# Designing a minibinder against a Knr4/Smi1-like protein

The target is a Knr4/Smi1-like domain-containing protein.

Target sequence: MEQTKQQIERFLKKIAQKFPTTEAPTTMTDIHLRVSQFSGDLMAFNDEGEEITRCVVEEWIENNDNNFNENITALLRAEALNLKDVIDGLGIMKPYSLVLEDEEGENIAELYVADDDTIIAGDELLPGLEEDLDEFLKKLLP

Starting binder, 63 residues: RLEKIEEMGVEYFKKRKNVTKVEVRYFARKFAYKIMKKSGISPEEGVELKLILETYLLDFINQ

Predicted starting complex, target first:
């Protein structure tokens, strides 16, 4: 557990290295985390599906716990809060979210929302937003 | 153009209860990003669009 926390914290700091703090960020993306229960990989992607970084969490290799998703959601939320200053300092235009996805890219949980005025961890902000925006975009740019 | 984007934002939020400022800012960022990627405007223009839309919608929800 302590080693797992350190592995996750190092991973989050590696994300920060890719998005150095800046006064007026123009980068617009959320951070999408994916986990392999088989390989133990913890991976981060941008909105375009480009890999930002990865690490291996040894405790997750071939982990067959029936509650794996619930457990890693709680752990990742806790570690994001522990490193809130690091996450809030990313050179990404706020608000942005840190979201956990399954291996197919389906949403599992909202981990952290970075915003200038408020820090919100927990429930999905606007469920179904991607589909709604795609519909608007079809009308706007046919 | 911008007027249509603003109208779509109003359409999205007018039927929703208890809209927060964070929700409005997040919507504005996501919509501006998608418009930027589809239309090919610069990142700076995308940021400007986000700020314009955000300001408009924040004013709307305060009415």
């Amino acid at each position: 557990m302590e080693q797992t926390k350190q592995q996750i914290e190092r991973f989050l700091k590696k994300i920060a290295q890719k998005f150095p703090t800046t006064e007026a960020p123009t980068t617009m993306t959320d951070i999408h985390l994916r986990v392999s229960q088989f390989s133990g990989d913890l991976m981060a992607f941008n909105d375009e599906g480009e890999e930002i970084t990865r690490c291996v969490v040894e405790e997750w290799i071939e982990n067959n716990d029936n509650n794996f998703n619930e457990n890693i959601t709680a752990l990742l939320r806790a570690e994001a809060l522990n490193l809130k200053d690091v996450i809030d300092g990313l050179g990404i235009m706020k608000p942005y979210s840190l979201v956990l996805e399954d291996e197919e890219g389906e949403n599992i949980a909202e981990l952290y929302v970075a915003d200038d005025d408020t820090i919100i961890a927990g429930d999905e902000l606007l469920p179904g937003l991607e589909e709604d925006l795609d519909e608007f975009l079809k009308k706007l740019l046919p | 153009r911008l007027e249509k984007i603003e109208e779509m934002g109003v359409e999205y939020f007018k039927k929703r209860k208890n809209v927060t400022k964070v929700e409005v800012r997040y919507f504005a960022r996501k919509f501006a990003y998608k418009i930027m990627k589809k239309s090919g405007i610069s990142p700076e223009e995308g940021v400007e669009l986000k700020l314009i839309l955000e300001t408009y919608l924040l004013d709307f929800i305060n009415q």

All structures here are computed, and each effect on binding comes from a calculation rather than an experiment.

## Mutant 1: Tyr26, Tyr33 and Val47

The binder takes valine in place of Tyr26, arginine in place of Tyr33 and isoleucine in place of Val47. On the target, Tyr26 hydrogen-bonds to Asp30 and touches Pro95, Leu125 and Leu129; Tyr33 meets Met28 and Glu48; Val47 meets Thr26 and Met93.

Predicted binding comes out about equivalent, so the starting design remains the current lead. Val26 keeps the target's Pro95 and Leu125, Arg33 pairs with its Asp47, and Ile47 reaches Met28 and Met93. Gains and losses may cancel.

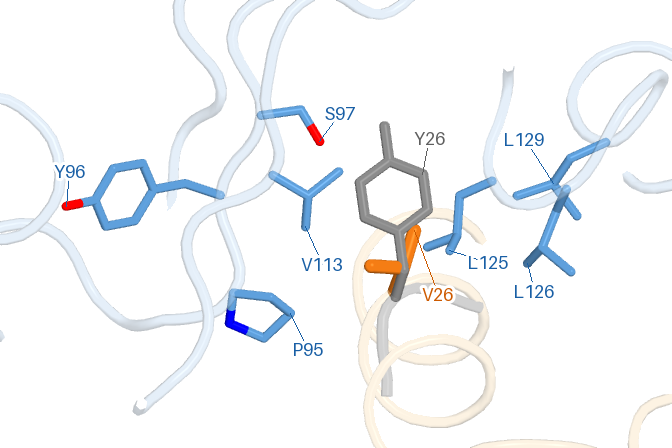
Valine in place of Tyr26 near target Pro95, Leu125 and Leu129, with the old side chain gray, the new one orange and target residues blue. In every panel, a dashed line is a polar contact in that particular model; the text goes by what most predictions agree on, which may be fewer bonds.

## Mutant 2: Arg25 and Phe31

Histidine goes in place of Arg25 and tyrosine in place of Phe31, both in the binder's second helix. Arg25 lies against the target's Pro95 and salt-bridges Asp115; Phe31 rests on its Leu133 and Phe136.

This binder is predicted to fall far short of the current lead, and cannot be placed reliably. Histidine probably cannot sustain the salt bridge, and tyrosine brings a hydroxyl to a greasy patch.

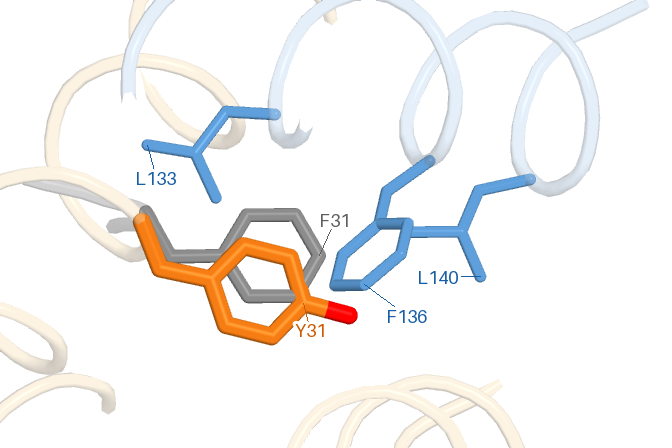
Tyrosine in place of Phe31, beside target Leu133, Phe136 and Leu140.

## Mutant 3: Arg29 and Tyr33

Glutamate goes in place of both Arg29 and Tyr33. Arg29 touches the target's Met28, Thr29, Met93 and Tyr96, pairs with Asp30 and hydrogen-bonds to the Pro95 backbone. Tyr33 hydrogen-bonds to its Glu48.

Following these substitutions, modelled binding is severely impaired, and no dependable complex emerges. The likely trouble is repulsion from the target's acidic Asp30, Asp47 and Glu48.

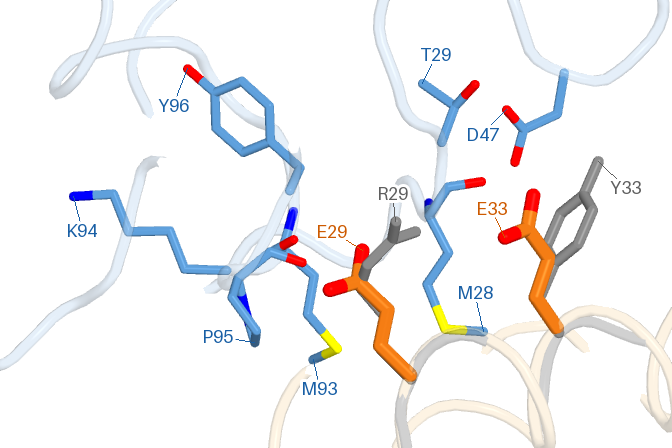
Glutamates in place of Arg29 and Tyr33, laid onto the earlier pose near target Met28, Asp47, Met93 and Pro95.

## Mutant 4: Tyr12 and Phe27

Here we have tryptophan in place of Tyr12 and tyrosine in place of Phe27. Tyr12, in the first helix, covers the target's Leu126, Leu129, Asp132 and Phe136; Phe27 meets its Leu129, Leu133 and Phe136.

The expected effect on affinity is strongly detrimental, and the binder's position becomes uncertain. These rings share one hydrophobic surface, which may have little room for extra bulk or a hydroxyl.

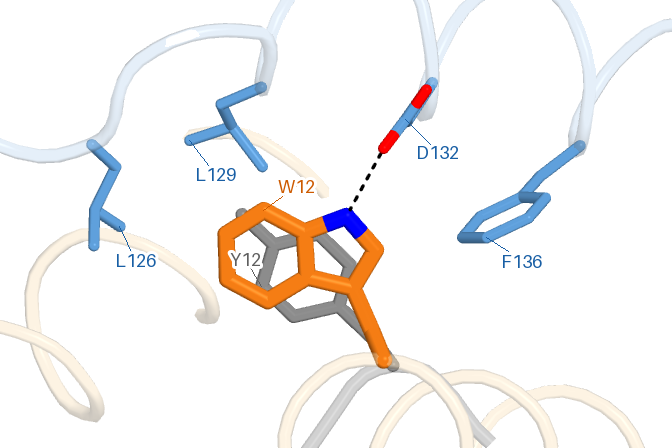
Tryptophan in place of Tyr12, with target Leu126, Leu129, Asp132 and Phe136.

## Mutant 5: Lys30 and Gly46

This mutant has histidine in place of Lys30 and leucine in place of Gly46. Lys30 salt-bridges the target's Asp30, Asp47 and Glu130 and touches Leu129. Gly46, in the third helix, only grazes its Met28.

The pair makes the binder less sticky in the prediction. The pose shifts: His30 meets the target's Pro95, Ile119 and Leu129, while Leu46 brushes Glu110 and Val113. Losing a positive charge amid acids is a plausible cause, though leucine's bulk could contribute.

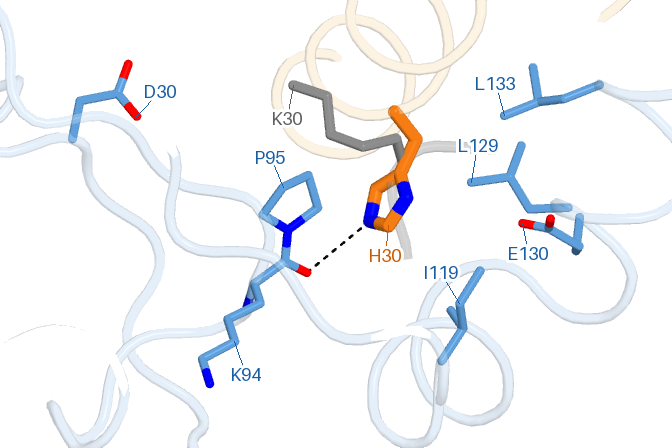
Histidine in place of Lys30, among target Asp30, Pro95, Ile119, Leu129 and Glu130.

## Mutant 6: Lys30 and Gly46

Now leucine goes in place of Lys30, the partner of those target acids, and alanine in place of the lightly engaged Gly46.

Against the current lead, predicted binding is far worse. Leu30 touches the target's Leu129, Glu130 and Leu133, and Ala46 settles against Met28. Both Lys30 replacements forfeit its salt bridges, suggesting that nonpolar contact is a poor exchange for charge here.

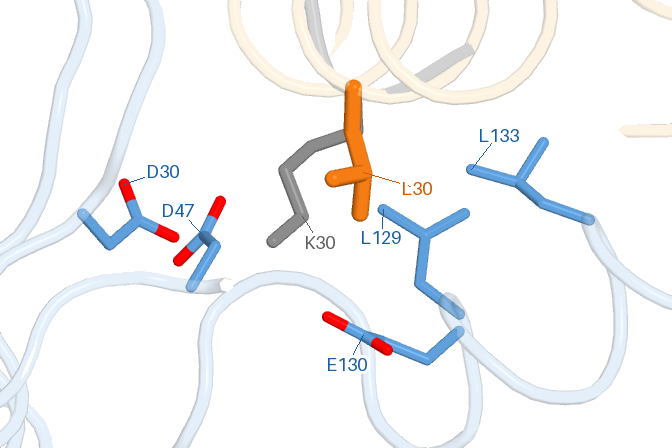
Leucine in place of Lys30, near target Asp30, Asp47, Leu129, Glu130 and Leu133.

## Mutant 7: Glu23, Arg29 and Ile35

The substitutions are aspartate in place of Glu23, histidine in place of Arg29 and methionine in place of Ile35. On the target, Glu23 touches Leu126, Arg29 spans Met28, Asp30 and Met93, and Ile35 contacts Leu140.

This binder is expected to underperform the current lead by a wide margin. Asp23 keeps the target's Leu126 and Met35 adds Leu137, but His29 retains only Met28 and the Pro95 backbone bond. The binder's Met8 also loses target Lys139 and Leu140, so the damage may be distributed.

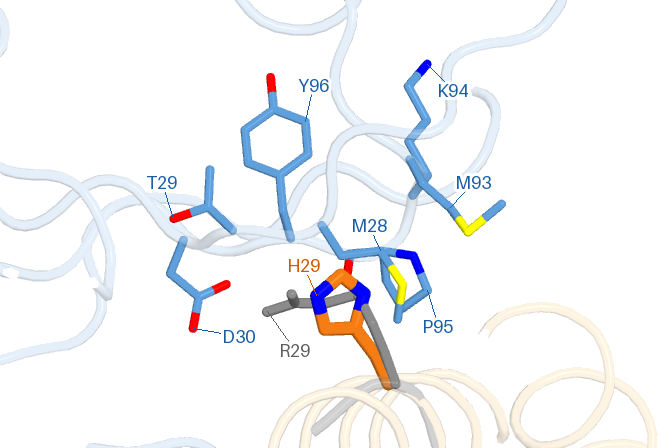
Histidine in place of Arg29, with target Met28, Asp30, Met93 and Pro95.

## Mutant 8: Val22 and Glu23

Isoleucine goes in place of Val22, which touches the target's Asp115, Ile120 and Leu125, and methionine in place of Glu23, which touches its Leu126.

The modelled complex shows essentially unchanged binding, and the current lead stays. Ile22 additionally reaches the target's Pro95 and Val113, and Met23 adds Leu125. The contacts do not explain why this brings no gain.

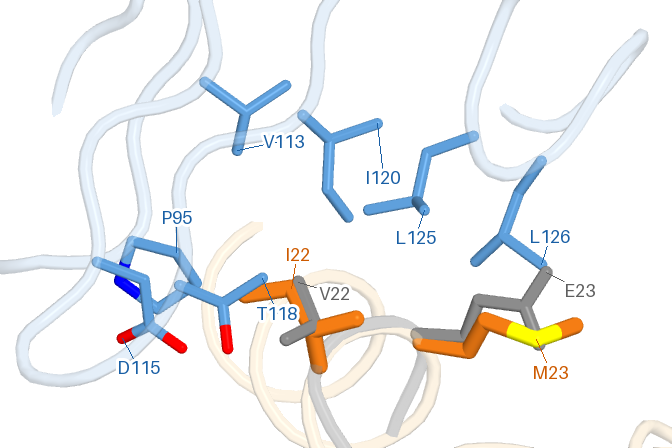
Isoleucine in place of Val22 and methionine in place of Glu23, near target Pro95, Val113, Leu125 and Leu126.

## Mutant 9: Arg1 and Glu23

The binder takes methionine in place of Arg1, which only skims the target's Leu140, and glutamine in place of Glu23, which rests on its Leu126.

The predicted effect on affinity is beneficial, and this becomes the current lead. Met1 lies against the target's Leu140 and Leu141, while Gln23 keeps Leu126 and hydrogen-bonds to the Leu125 backbone. An amide can donate a hydrogen bond where glutamate, aspartate and methionine cannot, though either substitution could supply the gain.

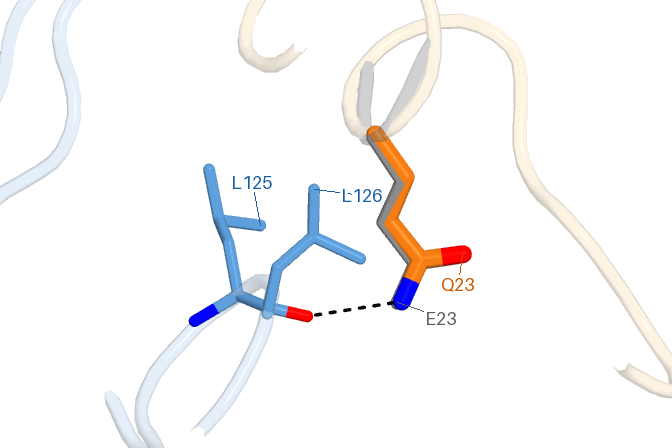
Glutamine in place of Glu23, beside target Leu125 and Leu126.

## Mutant 10: Pro43 and Leu51

Asparagine goes in place of both Pro43 and Leu51, third-helix residues with no persistent target contact.

The pair renders the binder stickier in the model, and both are carried forward. Asn43 hydrogen-bonds to the backbone of target Thr26, while Asn51 stays out of contact. The new bond is the likeliest explanation, although the binder's Lys50 loses its own to the target's Lys94 backbone.

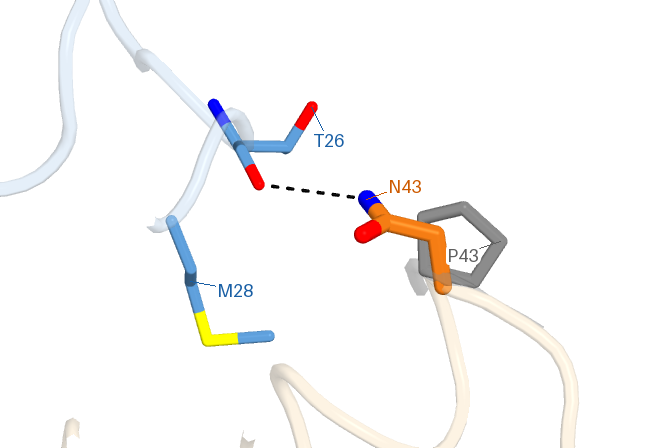
Asparagine in place of Pro43, near target Thr26 and Met28.

## Mutant 11: Tyr33 and Met36

Here arginine goes in place of Tyr33 and lysine in place of Met36. Both old residues lie against the target's Met28, and Tyr33 hydrogen-bonds to its Glu48.

Relative to the current lead, computed binding is far worse. Arg33 pairs with the target's Asp30 and Asp47, and Lys36 with Glu48, but both leave Met28, and the binder's Tyr26 loses target Asp30 and Pro95. Since Arg33 is tolerated in mutant 1, where Met36 remains and Ile47 reaches Met28, I suspect that uncovering this methionine is the cost.

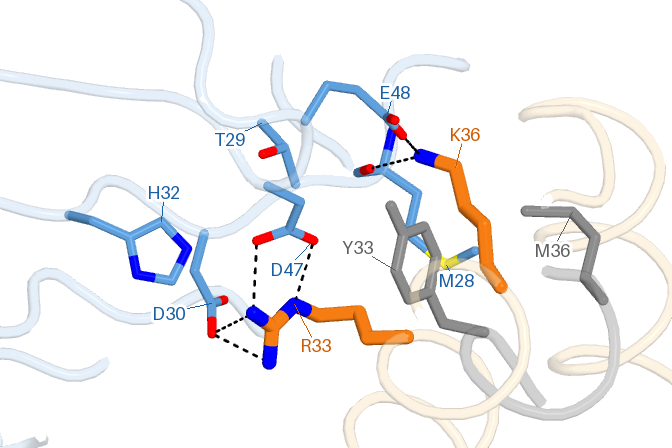
Arginine in place of Tyr33 and lysine in place of Met36, with target Met28, Asp30, Asp47 and Glu48.

## Mutant 12: Arg29 and Phe31

This mutant carries valine in place of Arg29 and histidine in place of Phe31. Arg29 reaches across the target's Met28, Asp30, Met93 and Pro95; Phe31 covers its Leu133 and Phe136.

The binder is predicted to trail the current lead badly. Val29 keeps only the target's Met28 and Met93, and His31 only Leu133. The binder's Tyr12 also loses target Phe136. Valine may be too short, and histidine too polar for this patch.

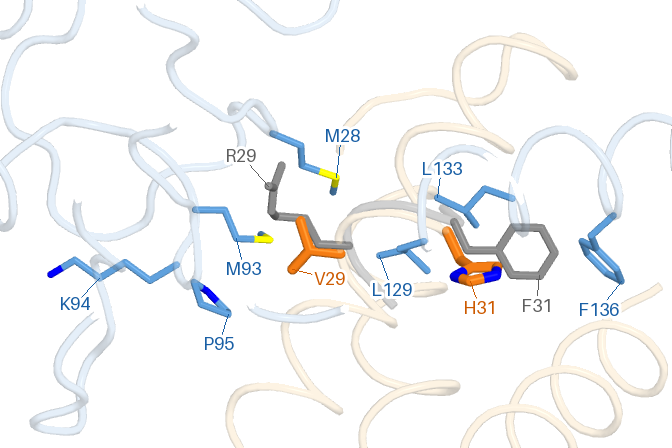
Valine in place of Arg29 and histidine in place of Phe31, near target Met28, Met93, Leu133 and Phe136.

## Mutant 13: Tyr26, Arg29 and Val47

We have valine in place of Tyr26, methionine in place of Arg29 and isoleucine in place of Val47. Tyr26 and Arg29 both engage the target's Asp30 and Pro95, while Val47 touches its Thr26 and Met93.

Following these substitutions, the complex shows improved predicted binding, and the mutant becomes the current lead. On the target, Val26 meets Pro95, Leu125 and Leu126, Met29 spans Met28, Met93 and Pro95, and Ile47 keeps Thr26 and Met93.

Position 29 evidently need not be charged; a long, flexible chain with nonpolar surface may be what counts. Val26 and Ile47 bring no net gain in mutant 1, which hints at Met29, but other differences prevent a clean attribution.

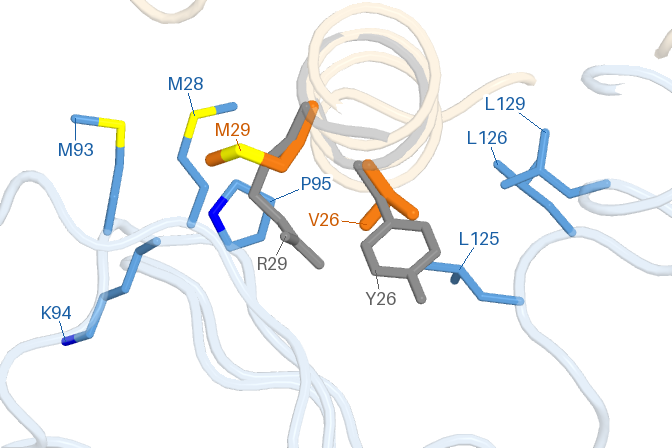
Methionine in place of Arg29 and valine in place of Tyr26, with target Met28, Met93, Pro95, Leu125 and Leu126.

## Mutant 14: Arg25 and Lys37

Alanine goes in place of Arg25, which salt-bridges the target's Asp115, and glutamate in place of Lys37, which salt-bridges its Glu48.

The expected effect on affinity is severely detrimental, with no trustworthy placement of the binder. Alanine cannot pair with an acid, and Glu37 would probably repel the lysine's former partner.

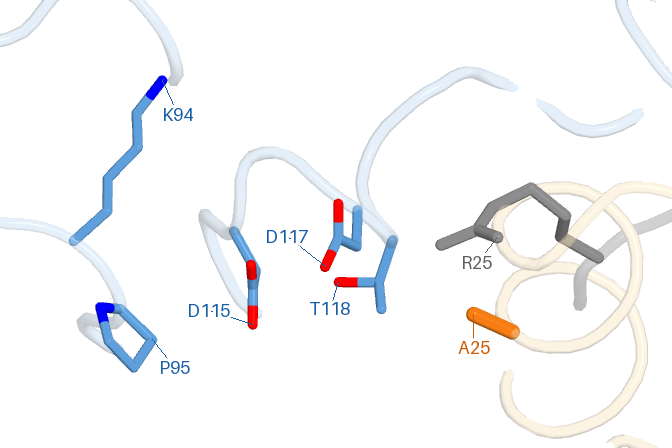
Alanine in place of Arg25, near target Pro95, Asp115 and Asp117.

## Mutant 15: Met8 and Ile35

The binder takes glutamate in place of Met8 and methionine in place of Ile35. Met8 lies across the target's Phe136, Lys139 and Leu140, and Ile35 also contacts Leu140.

The pair leaves the binder much less sticky in the prediction. Glu8 makes only glancing contact with the target's Phe136 and Lys139, while Met35 moves to Leu137 and Leu141. Both abandon Leu140, and a carboxylate probably suits this oily surface poorly.

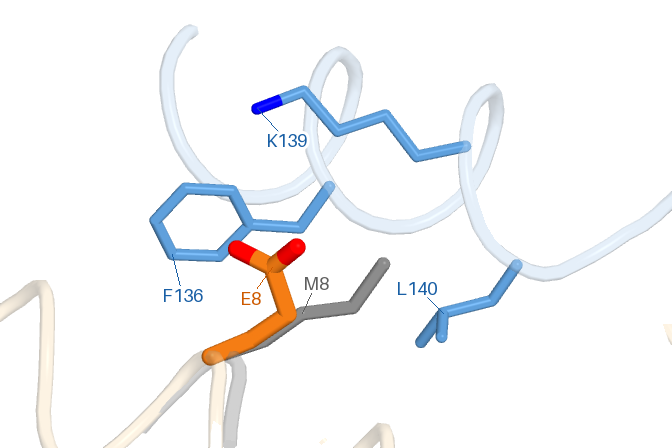
Glutamate in place of Met8, with target Phe136, Lys139 and Leu140.

## Mutant 16: Tyr12 and Val26

Leucine goes in place of Tyr12, which covers the target's Leu126, Leu129, Asp132 and Phe136, and alanine in place of Val26, which touches its Pro95, Leu125 and Leu126.

Compared with the current lead, modelled binding is far worse. Leu12 loses the target's Leu126 and Phe136, and Ala26 loses Pro95. The binder's Met8 and Phe27 shed contacts too, suggesting that the smaller side chains loosen the surrounding packing.

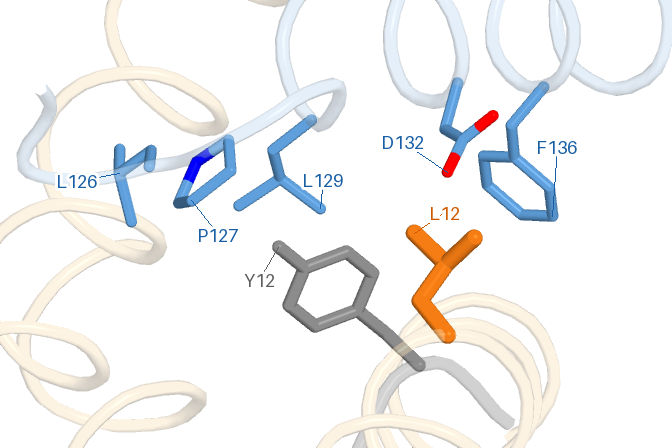
Leucine in place of Tyr12, beside target Leu126, Leu129, Asp132 and Phe136.

## Mutant 17: Met1, Ile35 and Lys38

The substitutions are phenylalanine in place of Met1, serine in place of Ile35 and isoleucine in place of Lys38. Met1 and Ile35 touch the target's Leu140, and Lys38 lies along its Leu137 and Leu141.

This binder is predicted to fall well below the current lead, and its binding mode is unresolved. A small, polar serine among leucines is a reasonable suspect, but the substitutions cannot be separated.

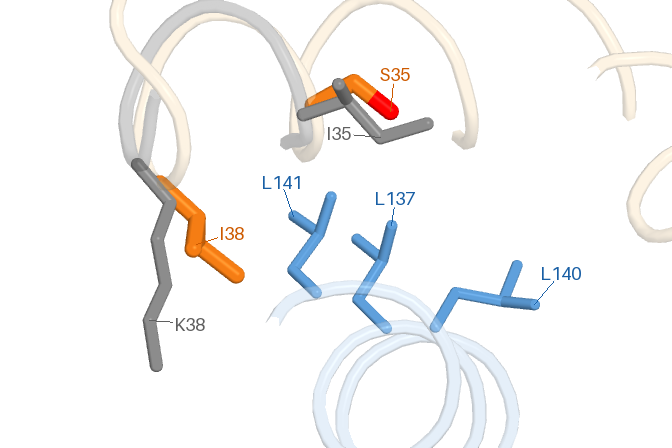
Isoleucine in place of Lys38 and serine in place of Ile35, near target Leu137, Leu140 and Leu141.

## Mutant 18: Tyr33 and Lys34

Isoleucine goes in place of Tyr33 and glutamine in place of Lys34. On the target, Tyr33 touches Met28 and Asp47 and hydrogen-bonds to Glu48; Lys34 touches Leu133 and salt-bridges Glu130 and Asp134.

Afterwards the complex shows greatly impaired computed binding. Ile33 keeps only the target's Met28, Gln34 meets only Leu137, and the binder's Lys37 loses its salt bridge to target Glu48. Leaving these acids without their partners probably explains the drop.

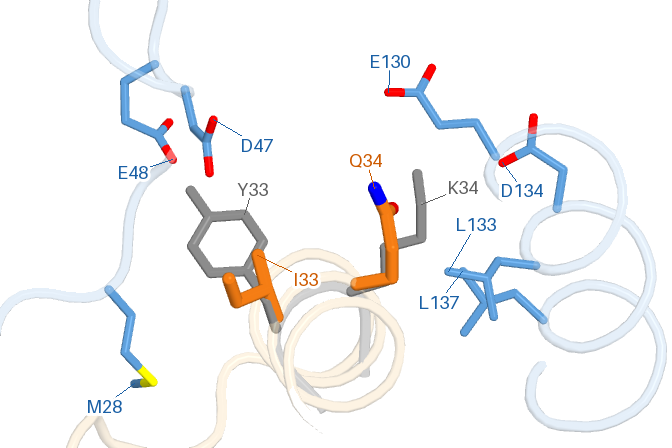
Glutamine in place of Lys34 and isoleucine in place of Tyr33, with target Met28, Glu48, Glu130, Asp134 and Leu137.

## Mutant 19: Glu11 and Arg25

Arginine goes in place of Glu11, which just brushes the target's Phe136, and valine in place of Arg25, which contacts its Pro95 and pairs with Asp115.

The predicted effect on affinity is strongly detrimental, and the model finds no convincing complex. Every mutant lacking Arg25 behaves this way, which suggests an anchoring role, although each carries another substitution.

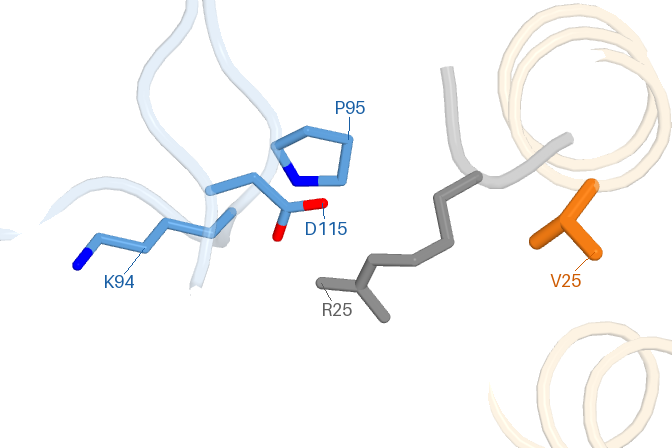
Valine in place of Arg25, laid onto the earlier pose beside target Lys94, Pro95 and Asp115.

## The final design

The best design overall is mutant 13, carrying Met1, Gln23, Val26, Met29, Asn43, Ile47 and Asn51. It is predicted to bind far better than the starting design, with a confidently modelled interface.

Final sequence: MLEKIEEMGVEYFKKRKNVTKVQVRVFAMKFAYKIMKKSGISNEEGIELKNILETYLLDFINQ

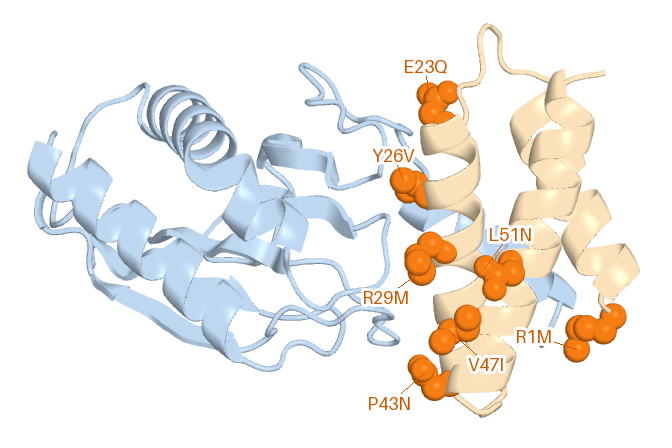
The final complex, with the target pale blue, the binder pale orange and side chains that differ from the start as orange spheres.

## What this target wants

The predictions favor close hydrophobic cover of the target's Leu129, Leu133, Phe136 and Leu140, supplied by the binder's Met8, Tyr12, Phe27, Phe31 and Ile35, with Met1 at the edge. Mutants that resize these side chains or make them more polar tend to fare poorly. Around the target's Met28, Met93 and Pro95, the favored binder set is Val26, a long Met29, Tyr33, Met36 and Ile47.

They also favor positive charge facing the target's acids: binder Arg25 at Asp115, Lys30 at Asp30, Lys34 at Glu130 and Asp134, and Lys37 at Glu48. Neutral amides at binder positions 23 and 43 suit the target backbone at Leu125 and Thr26.

The things to avoid appear to be removing Arg25, neutralizing those lysines, placing glutamate opposite acidic or greasy surfaces, and trading cover of the target's Met28 for extra salt bridges. Because every mutant combines substitutions, these single-position preferences remain inferences.